Antibody Fv variants against a Bacillota bacteriocin immunity protein

The target was a bacteriocin immunity protein from Bacillota: MRNGGQLTSQEFEEIKMLACKAIRASNKKSAEPFIKRLDFMQKTLDIEPYKRNVLAELVSYVSAASGRVSDKEHWIGAVNQSLFKLEPSSEDIGEMI

The starting Fv, with its heavy chain (HC) and light chain (LC) each numbered sequentially, was: VH: QVQLQESGPGLVKPSETLSLTCTVSGFSVTSHSLHWVRQAPGKGLEWLGVIYTDGDTDYNTPFTSRLTISVDTSKNQFSLKLSSVTAADTAVYYCARFGSSTLDHWGQGTLVTVSS VL: EIVLTQSPDFQSVTPKEKVTITCRASQSVGIGLHWYQQKPDQSPKLLIKHASTLVSGIPSRFSGSGSGTDFTLTINSLEAEDAATYYCQQAFVFPLTFGQGTKLEIK

This is the structural model for those sequences.
């Protein structure tokens, strides 16, 4: 099995934008297209297993943070922590480059 | 060079299980997600499902109760089983590899006819 | 799921003419839209990936454009071997979906 590559800056920025749009959607139905795209990226991107697992968690947290939910700030916090874990580092990029 | 080849019985009786194997060469079944697509005679293309490099699967909604996709890494093959078939399942079945963000390589296809 | 609607369903075309096929997505697929050619009794062949990127080995008379919901495949000067059915396909979200196809025939 191939371990996959690094998450690119462009892929990370798309993930971030999708999370933001899903959380800001007025209801869960309006969030669904963004969540479906995140799920597709989680399943199809050629990325290392750790990043894939973090992205899977992110998809779950974005779904929980979307729409009118009673604990929205908690789930937004979880989303932001996952995004931090996904962010490409200069060290990771340098070693891969 | 990347190649995919479908094999299996061309005729299946109603209510039985359609079973196909895709043998791949030029790459490992563990390096790319692997897909099944079908095409009823004279009709368009229908995506059936995928097996990912970690062995997880996703199936198109109409097939979730009947479809199983599996992999045999020792033979460099992956397979499709579709249970409880009817005449509506008569189609050419394709295996395909997902690369470069889409289905970039396809098998030649095999016709499966569901008939008594 | 994302529905892709192609236009036209069928077109009879004179060689050397320009052919335009459109694909409309029911919701945005970004540039995750791809084009396939299928000749009779053959499997689909990838022509264009990411809306506009020509696949290696495909003649330069083929081109694609668009993003979001509206996409176009163009064959600039049709040749006899281009008689086939053409499909757009989105690989932006699951389930993967295909347009209904556009059949091109030679007059």

Every structure and effect on binding reported here was computed, not measured.

Predicted affinity for the target after LC F94L was reduced. In the starting design, this CDR-L3 phenylalanine lay against target F40 and T44, whereas the leucine variant could not be placed reliably. Leucine may have been a poor substitute for the flat ring on that surface.

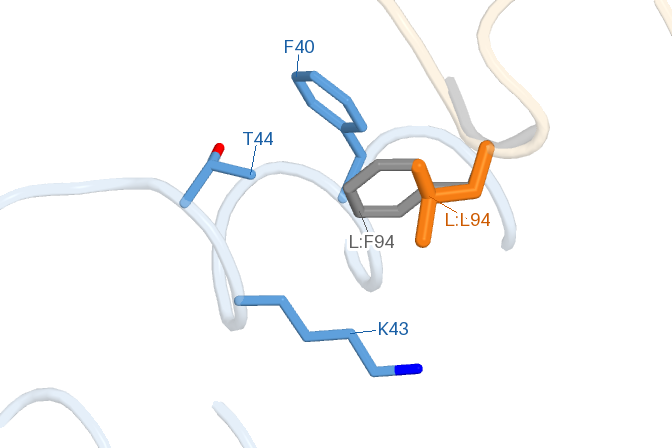
LC F94L is overlaid on the earlier pose near target F40, K43 and T44, with the old side chain gray, the new one orange and target residues blue. Here and below, any dashes link polar atoms that lie close in one sampled model; the text goes by what most predictions agree on, which may be fewer bonds.

HC H32Q/LC A91E was computed to be strongly unfavorable for binding. HC H32 had made no stable contact, LC A91 had grazed target R37 and F40, and the variant had no dependable binding mode. A larger, charged side chain beside F40 was a plausible cause, but neither replacement was tested alone.

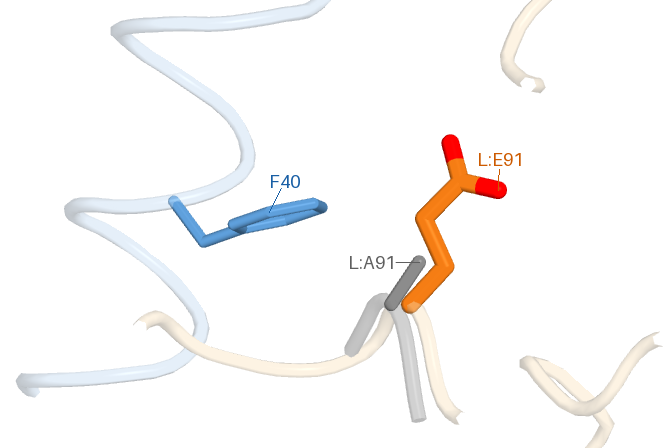
LC A91E is shown beside target F40.

Modelled binding strength for HC T53Y/LC F92P was far lower than for the parent sequence, still the starting design. HC T53 had only brushed target M1, but LC F92 had rested against target R37 and hydrogen-bonded to it through the backbone. Proline may have distorted that arrangement, although the variant's uncertain placement and the second replacement left the cause open.

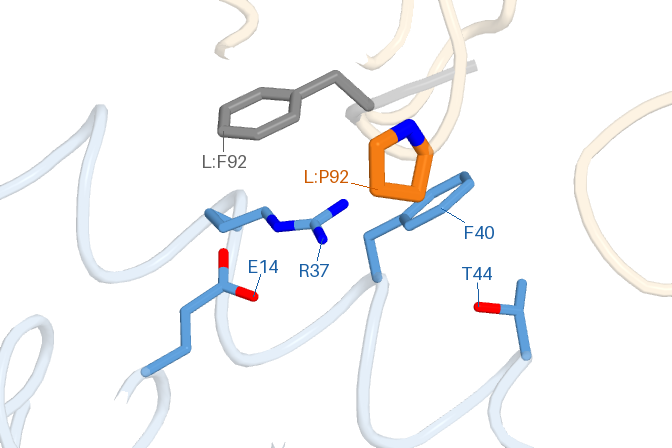
LC F92P is overlaid on the earlier pose near target E14, R37, F40 and T44.

Against the parent sequence, the computed outcome of LC Q27D/F92L was strongly negative for binding. LC Q27 had no persistent target partner, so suspicion fell on the loss of the aromatic ring beside target R37. No reliable complex emerged to support this, and the added negative charge could also have mattered.

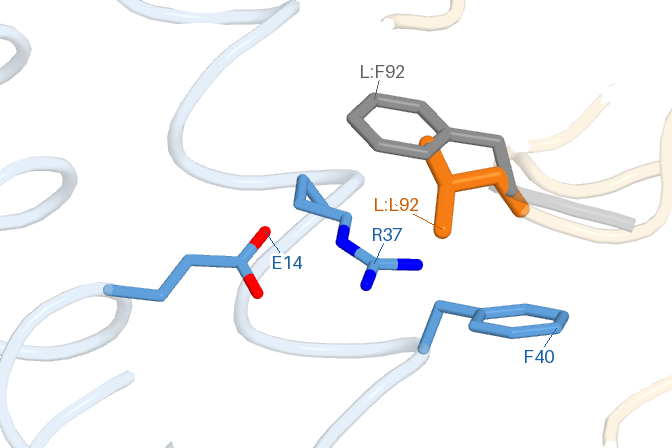
LC F92L is overlaid on the earlier pose near target E14, R37 and F40.

The Fv carrying LC L96R was predicted to underperform the parent sequence by a wide margin. The leucine had made a nonpolar contact with target F40, and the arginine variant found no well-defined position. A long, charged side chain was probably hard to accommodate against that ring.

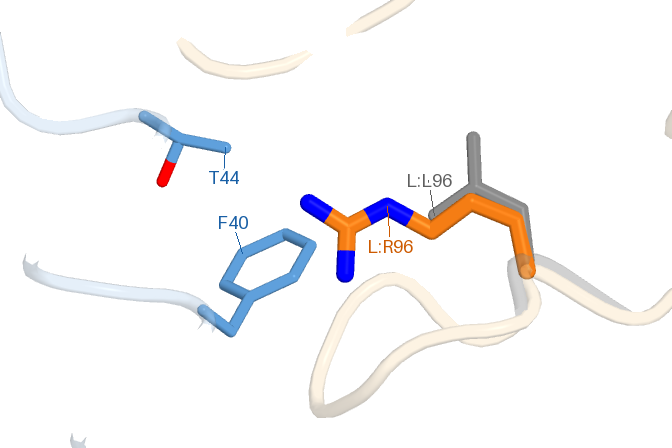
LC L96R is overlaid on the earlier pose near target F40 and T44.

Predicted affinity after LC F92Y was improved, and this variant became the parent sequence. Tyrosine kept both the packing against target R37 and the backbone hydrogen bond to it. The unchanged contacts did not explain the gain, though a ring with a polar hydroxyl may have suited the charged surroundings better.

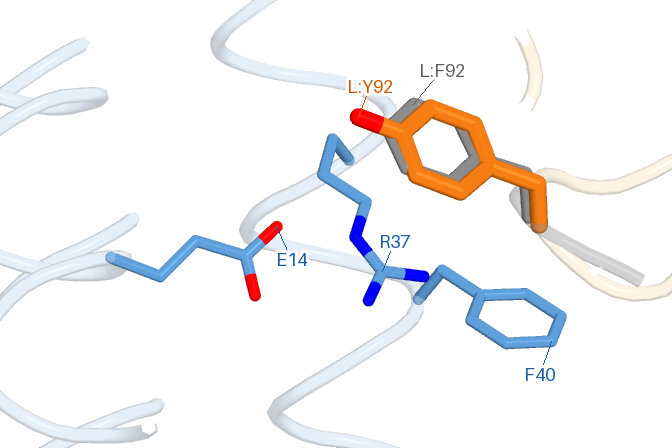
LC F92Y is shown with target E14, R37 and F40.

LC F94P was computed to be strongly favorable and was carried forward. Proline kept the contact with target F40 but gave up T44, and the Fv shifted on the target. In CDR-H2, HC Y52 gained contacts with target F40 and T44, and HC D56 took over the salt bridge to target K43 from HC D58. HC D58 also ceased to lie near the like charge of target D39. The benefit probably came from this wider rearrangement, which a compact, rigid residue in CDR-L3 may have allowed.

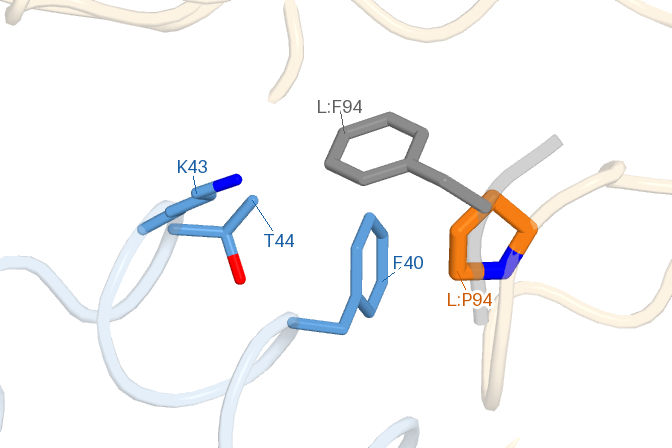
LC F94P is shown with target F40, K43 and T44.

Expected binding strength for HC Y52F/LC V93P was far below that of the new parent sequence. HC Y52 had spanned target F40, K43 and T44, LC V93 had leaned on target R37, and the variant could not be positioned with confidence. Either the missing hydroxyl or the stiffness of consecutive prolines in CDR-L3 could have been responsible.

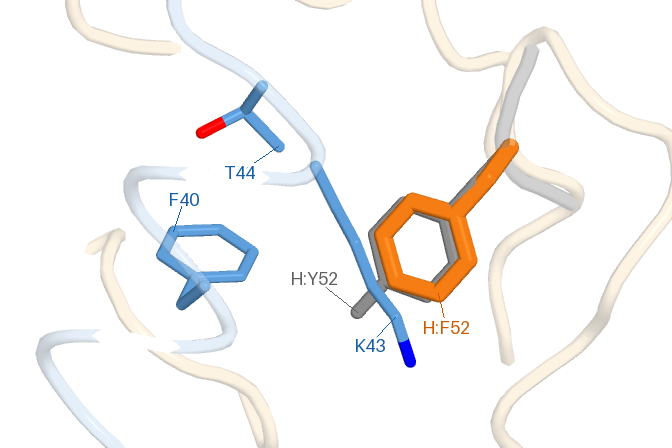
HC Y52F is overlaid on the earlier pose near target F40, K43 and T44.

For LC Y92M/V93Y, the computed outcome was negative for binding. LC M92 preserved the packing and backbone hydrogen bond with target R37, LC Y93 reached target K36 and F40 as well as R37, and LC A91 gained a backbone hydrogen bond to R37. These broader contacts did not account for the decline, which may have reflected the loss of the ring at LC 92.

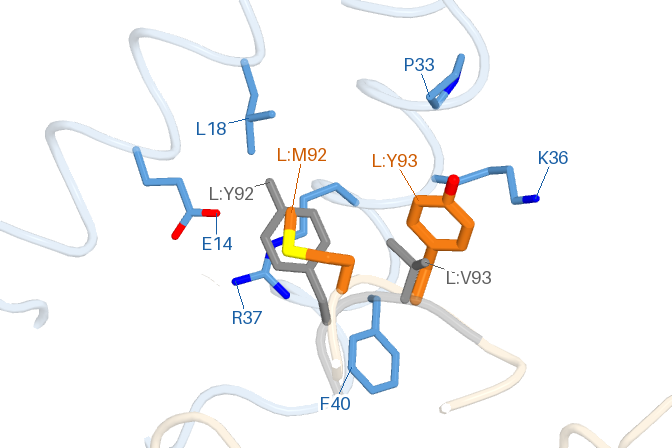
LC Y92M/V93Y is shown with target E14, L18, P33, K36, R37 and F40.

The Fv carrying LC L96V fell short of the parent sequence in predicted binding. Leucine had reached target F40, while valine made no lasting contact. Nonpolar character was apparently not enough once the side chain was a carbon shorter.

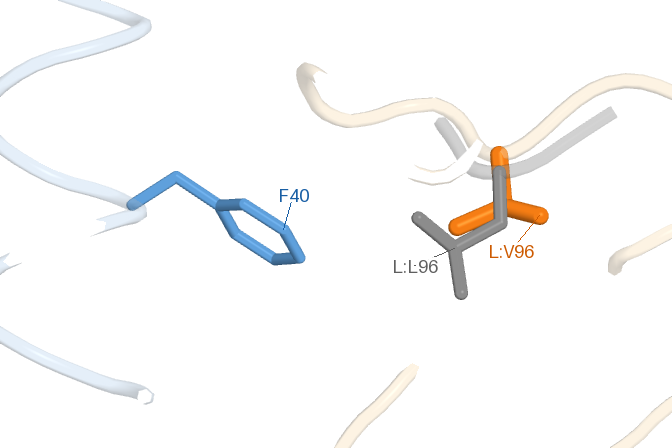
LC L96V is shown beside target F40.

Predicted affinity after LC L96D was greatly reduced. The leucine against target F40 gave way to a short, charged group, and no trustworthy complex resulted. Together with the arginine and valine variants, this suggested that the position needed both hydrophobicity and reach.

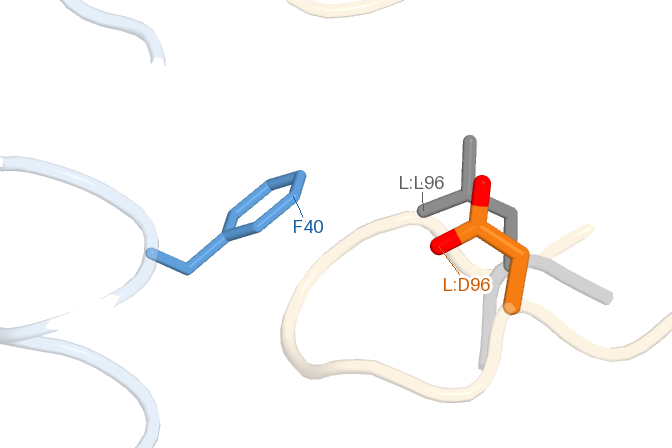
LC L96D is shown beside target F40.

HC S100N/LC P94L was modelled as strongly unfavorable. Neither residue at HC 100 engaged the target consistently, and LC L94 met target F40 as proline had. However, HC Y52 and LC L96 both lost F40, and the salt bridge to target K43 returned from HC D56 to HC D58. This partial reversal of the earlier rearrangement pointed to the loss of proline, though the variant did not isolate it.

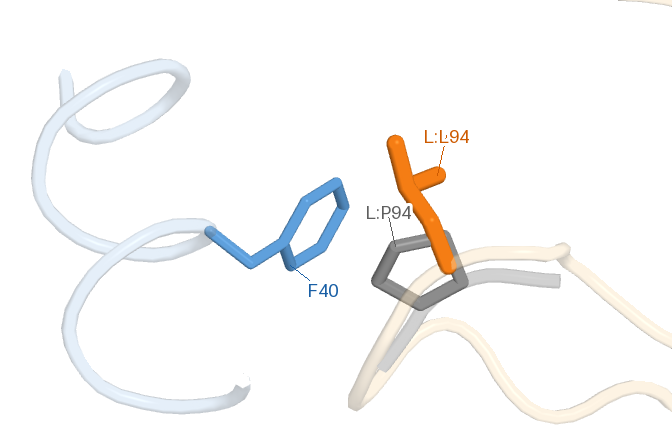
LC P94L is shown beside target F40.

Computed binding strength for HC Y52D was far lower than for the parent sequence. The tyrosine had covered target F40, K43 and T44, and without it the binding mode was uncertain. Although aspartate can pair with lysine, it presumably could not replace the broad surface of the ring.

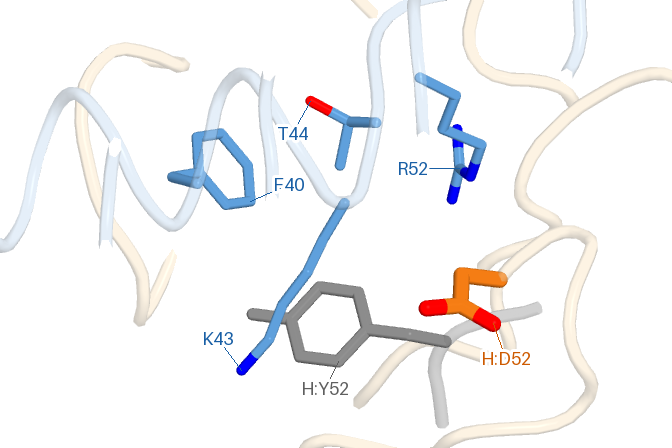
HC Y52D is shown with target F40, K43, T44 and R52.

For HC T53E, the computed outcome was about flat for binding, and the parent sequence was retained. Threonine had skimmed target K43, whereas glutamate formed a salt bridge with target R2. Meanwhile, LC V93 lost its contact with target R37. The changes may have offset each other, or the new charge pair may have been worth little.

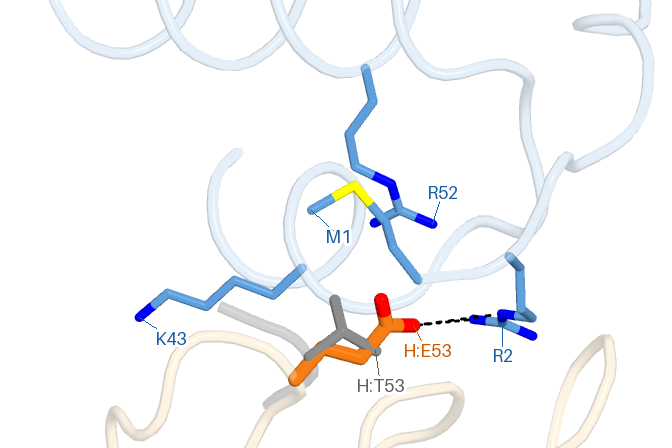
HC T53E is shown with target M1, R2, K43 and R52.

The Fv carrying HC Y52N/LC Y92W was predicted to bind much more weakly than the parent sequence. HC N52 kept target K43 but lost F40 and T44. LC W92 retained the packing and backbone hydrogen bond with target R37 and added contact with target E14. The lost HC ring was therefore the likelier cause, and the effect of tryptophan alone remained unknown.

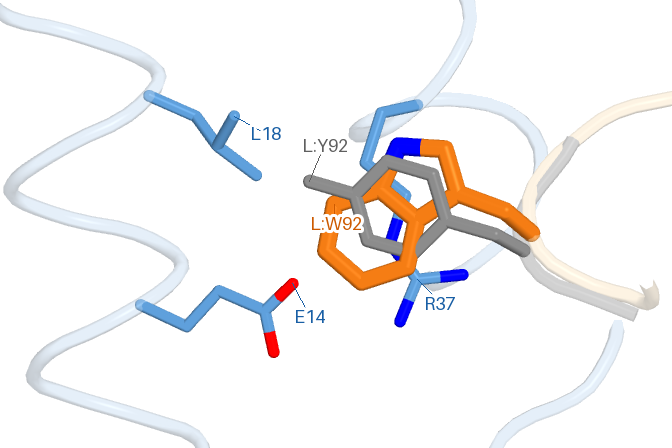
LC Y92W is shown with target E14, L18 and R37.

Predicted affinity after HC D54N/LC G32Y was improved, and both replacements entered the parent sequence. Neither original residue had held a stable contact. HC N54 only brushed target K43, but LC Y32, in CDR-L1, lay against target E14 and R37 and hydrogen-bonded to both. A ring with a polar tip, where glycine had offered no side chain, plausibly suited these charged residues, although its contribution was not separated from that of HC D54N.

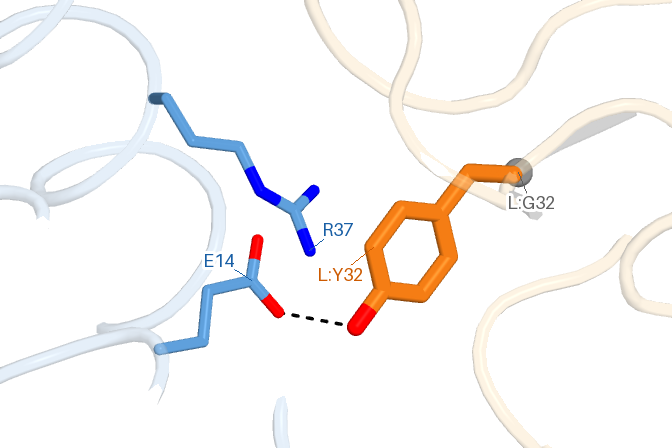
LC G32Y is shown with target E14 and R37.

LC I31L/P94L was computed to be strongly unfavorable. LC 31 stayed in marginal contact with target Q10. LC P94 had by now been lying against target K36 and F40, with a backbone hydrogen bond to K36, and leucine kept only F40. HC Y52 again lost target F40, and HC D56 lost its packing and salt bridge with target K43. Similar losses alongside a different second replacement strengthened the inference that proline helped position CDR-H2.

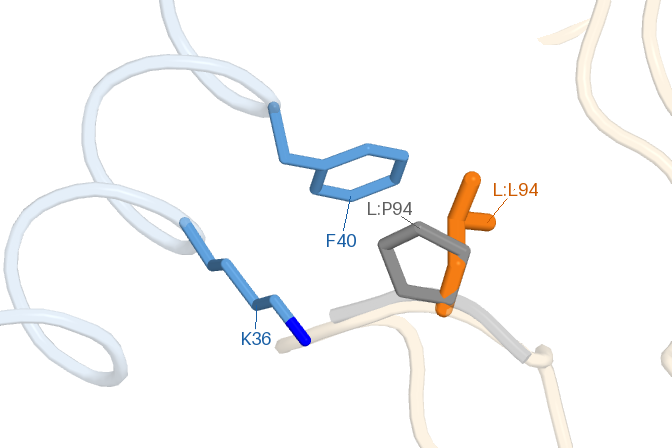
LC P94L is shown with target K36 and F40.

The best design overall carried HC D54N and LC G32Y/F92Y/F94P. It was predicted to bind far better than the starting Fv, with a confidently modelled interface, and its sequence was: VH: QVQLQESGPGLVKPSETLSLTCTVSGFSVTSHSLHWVRQAPGKGLEWLGVIYTNGDTDYNTPFTSRLTISVDTSKNQFSLKLSSVTAADTAVYYCARFGSSTLDHWGQGTLVTVSS VL: EIVLTQSPDFQSVTPKEKVTITCRASQSVGIYLHWYQQKPDQSPKLLIKHASTLVSGIPSRFSGSGSGTDFTLTINSLEAEDAATYYCQQAYVPPLTFGQGTKLEIK

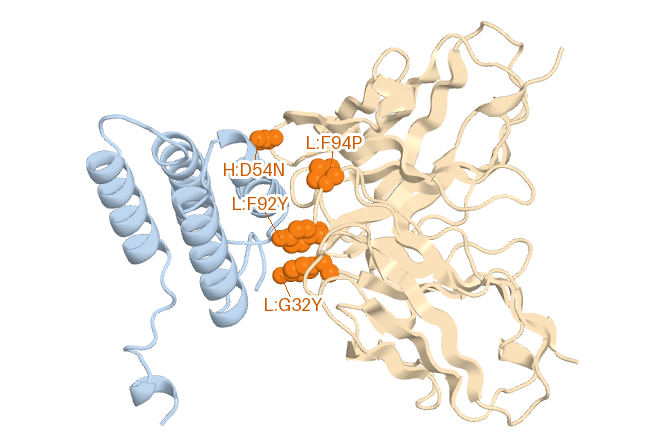
The whole final complex is shown with the target pale blue, the Fv pale orange and the side chains that differ from the start as orange spheres.

Overall, the predictions favored a binder that covered the helical surface at target F40 and T44 with rings and nonpolar side chains, and met the neighboring charges with polar groups. Around F40, that meant tyrosine at HC 52, leucine at LC 96 and, above all, proline at LC 94. Leucine was the best residue tried at LC 96, although it was not among the final design's main contacts. HC F98 also lay against target F40 and T44, and the acidic HC D56 paired with target K43, but neither was varied. Around target E14, K36 and R37, the favored set was tyrosine at LC 92 with its backbone hydrogen bond, valine at LC 93 and tyrosine at LC 32, the last tested only together with HC D54N.

The predictions disfavored charged or shorter side chains at LC 96, leucine at LC 94 and aspartate at HC 52. Paired replacements also argued, less directly, against phenylalanine or asparagine at HC 52, glutamate at LC 91, nonaromatic residues at LC 92 and proline at LC 93. Extra contacts or a new salt bridge did not by themselves ensure better predicted binding.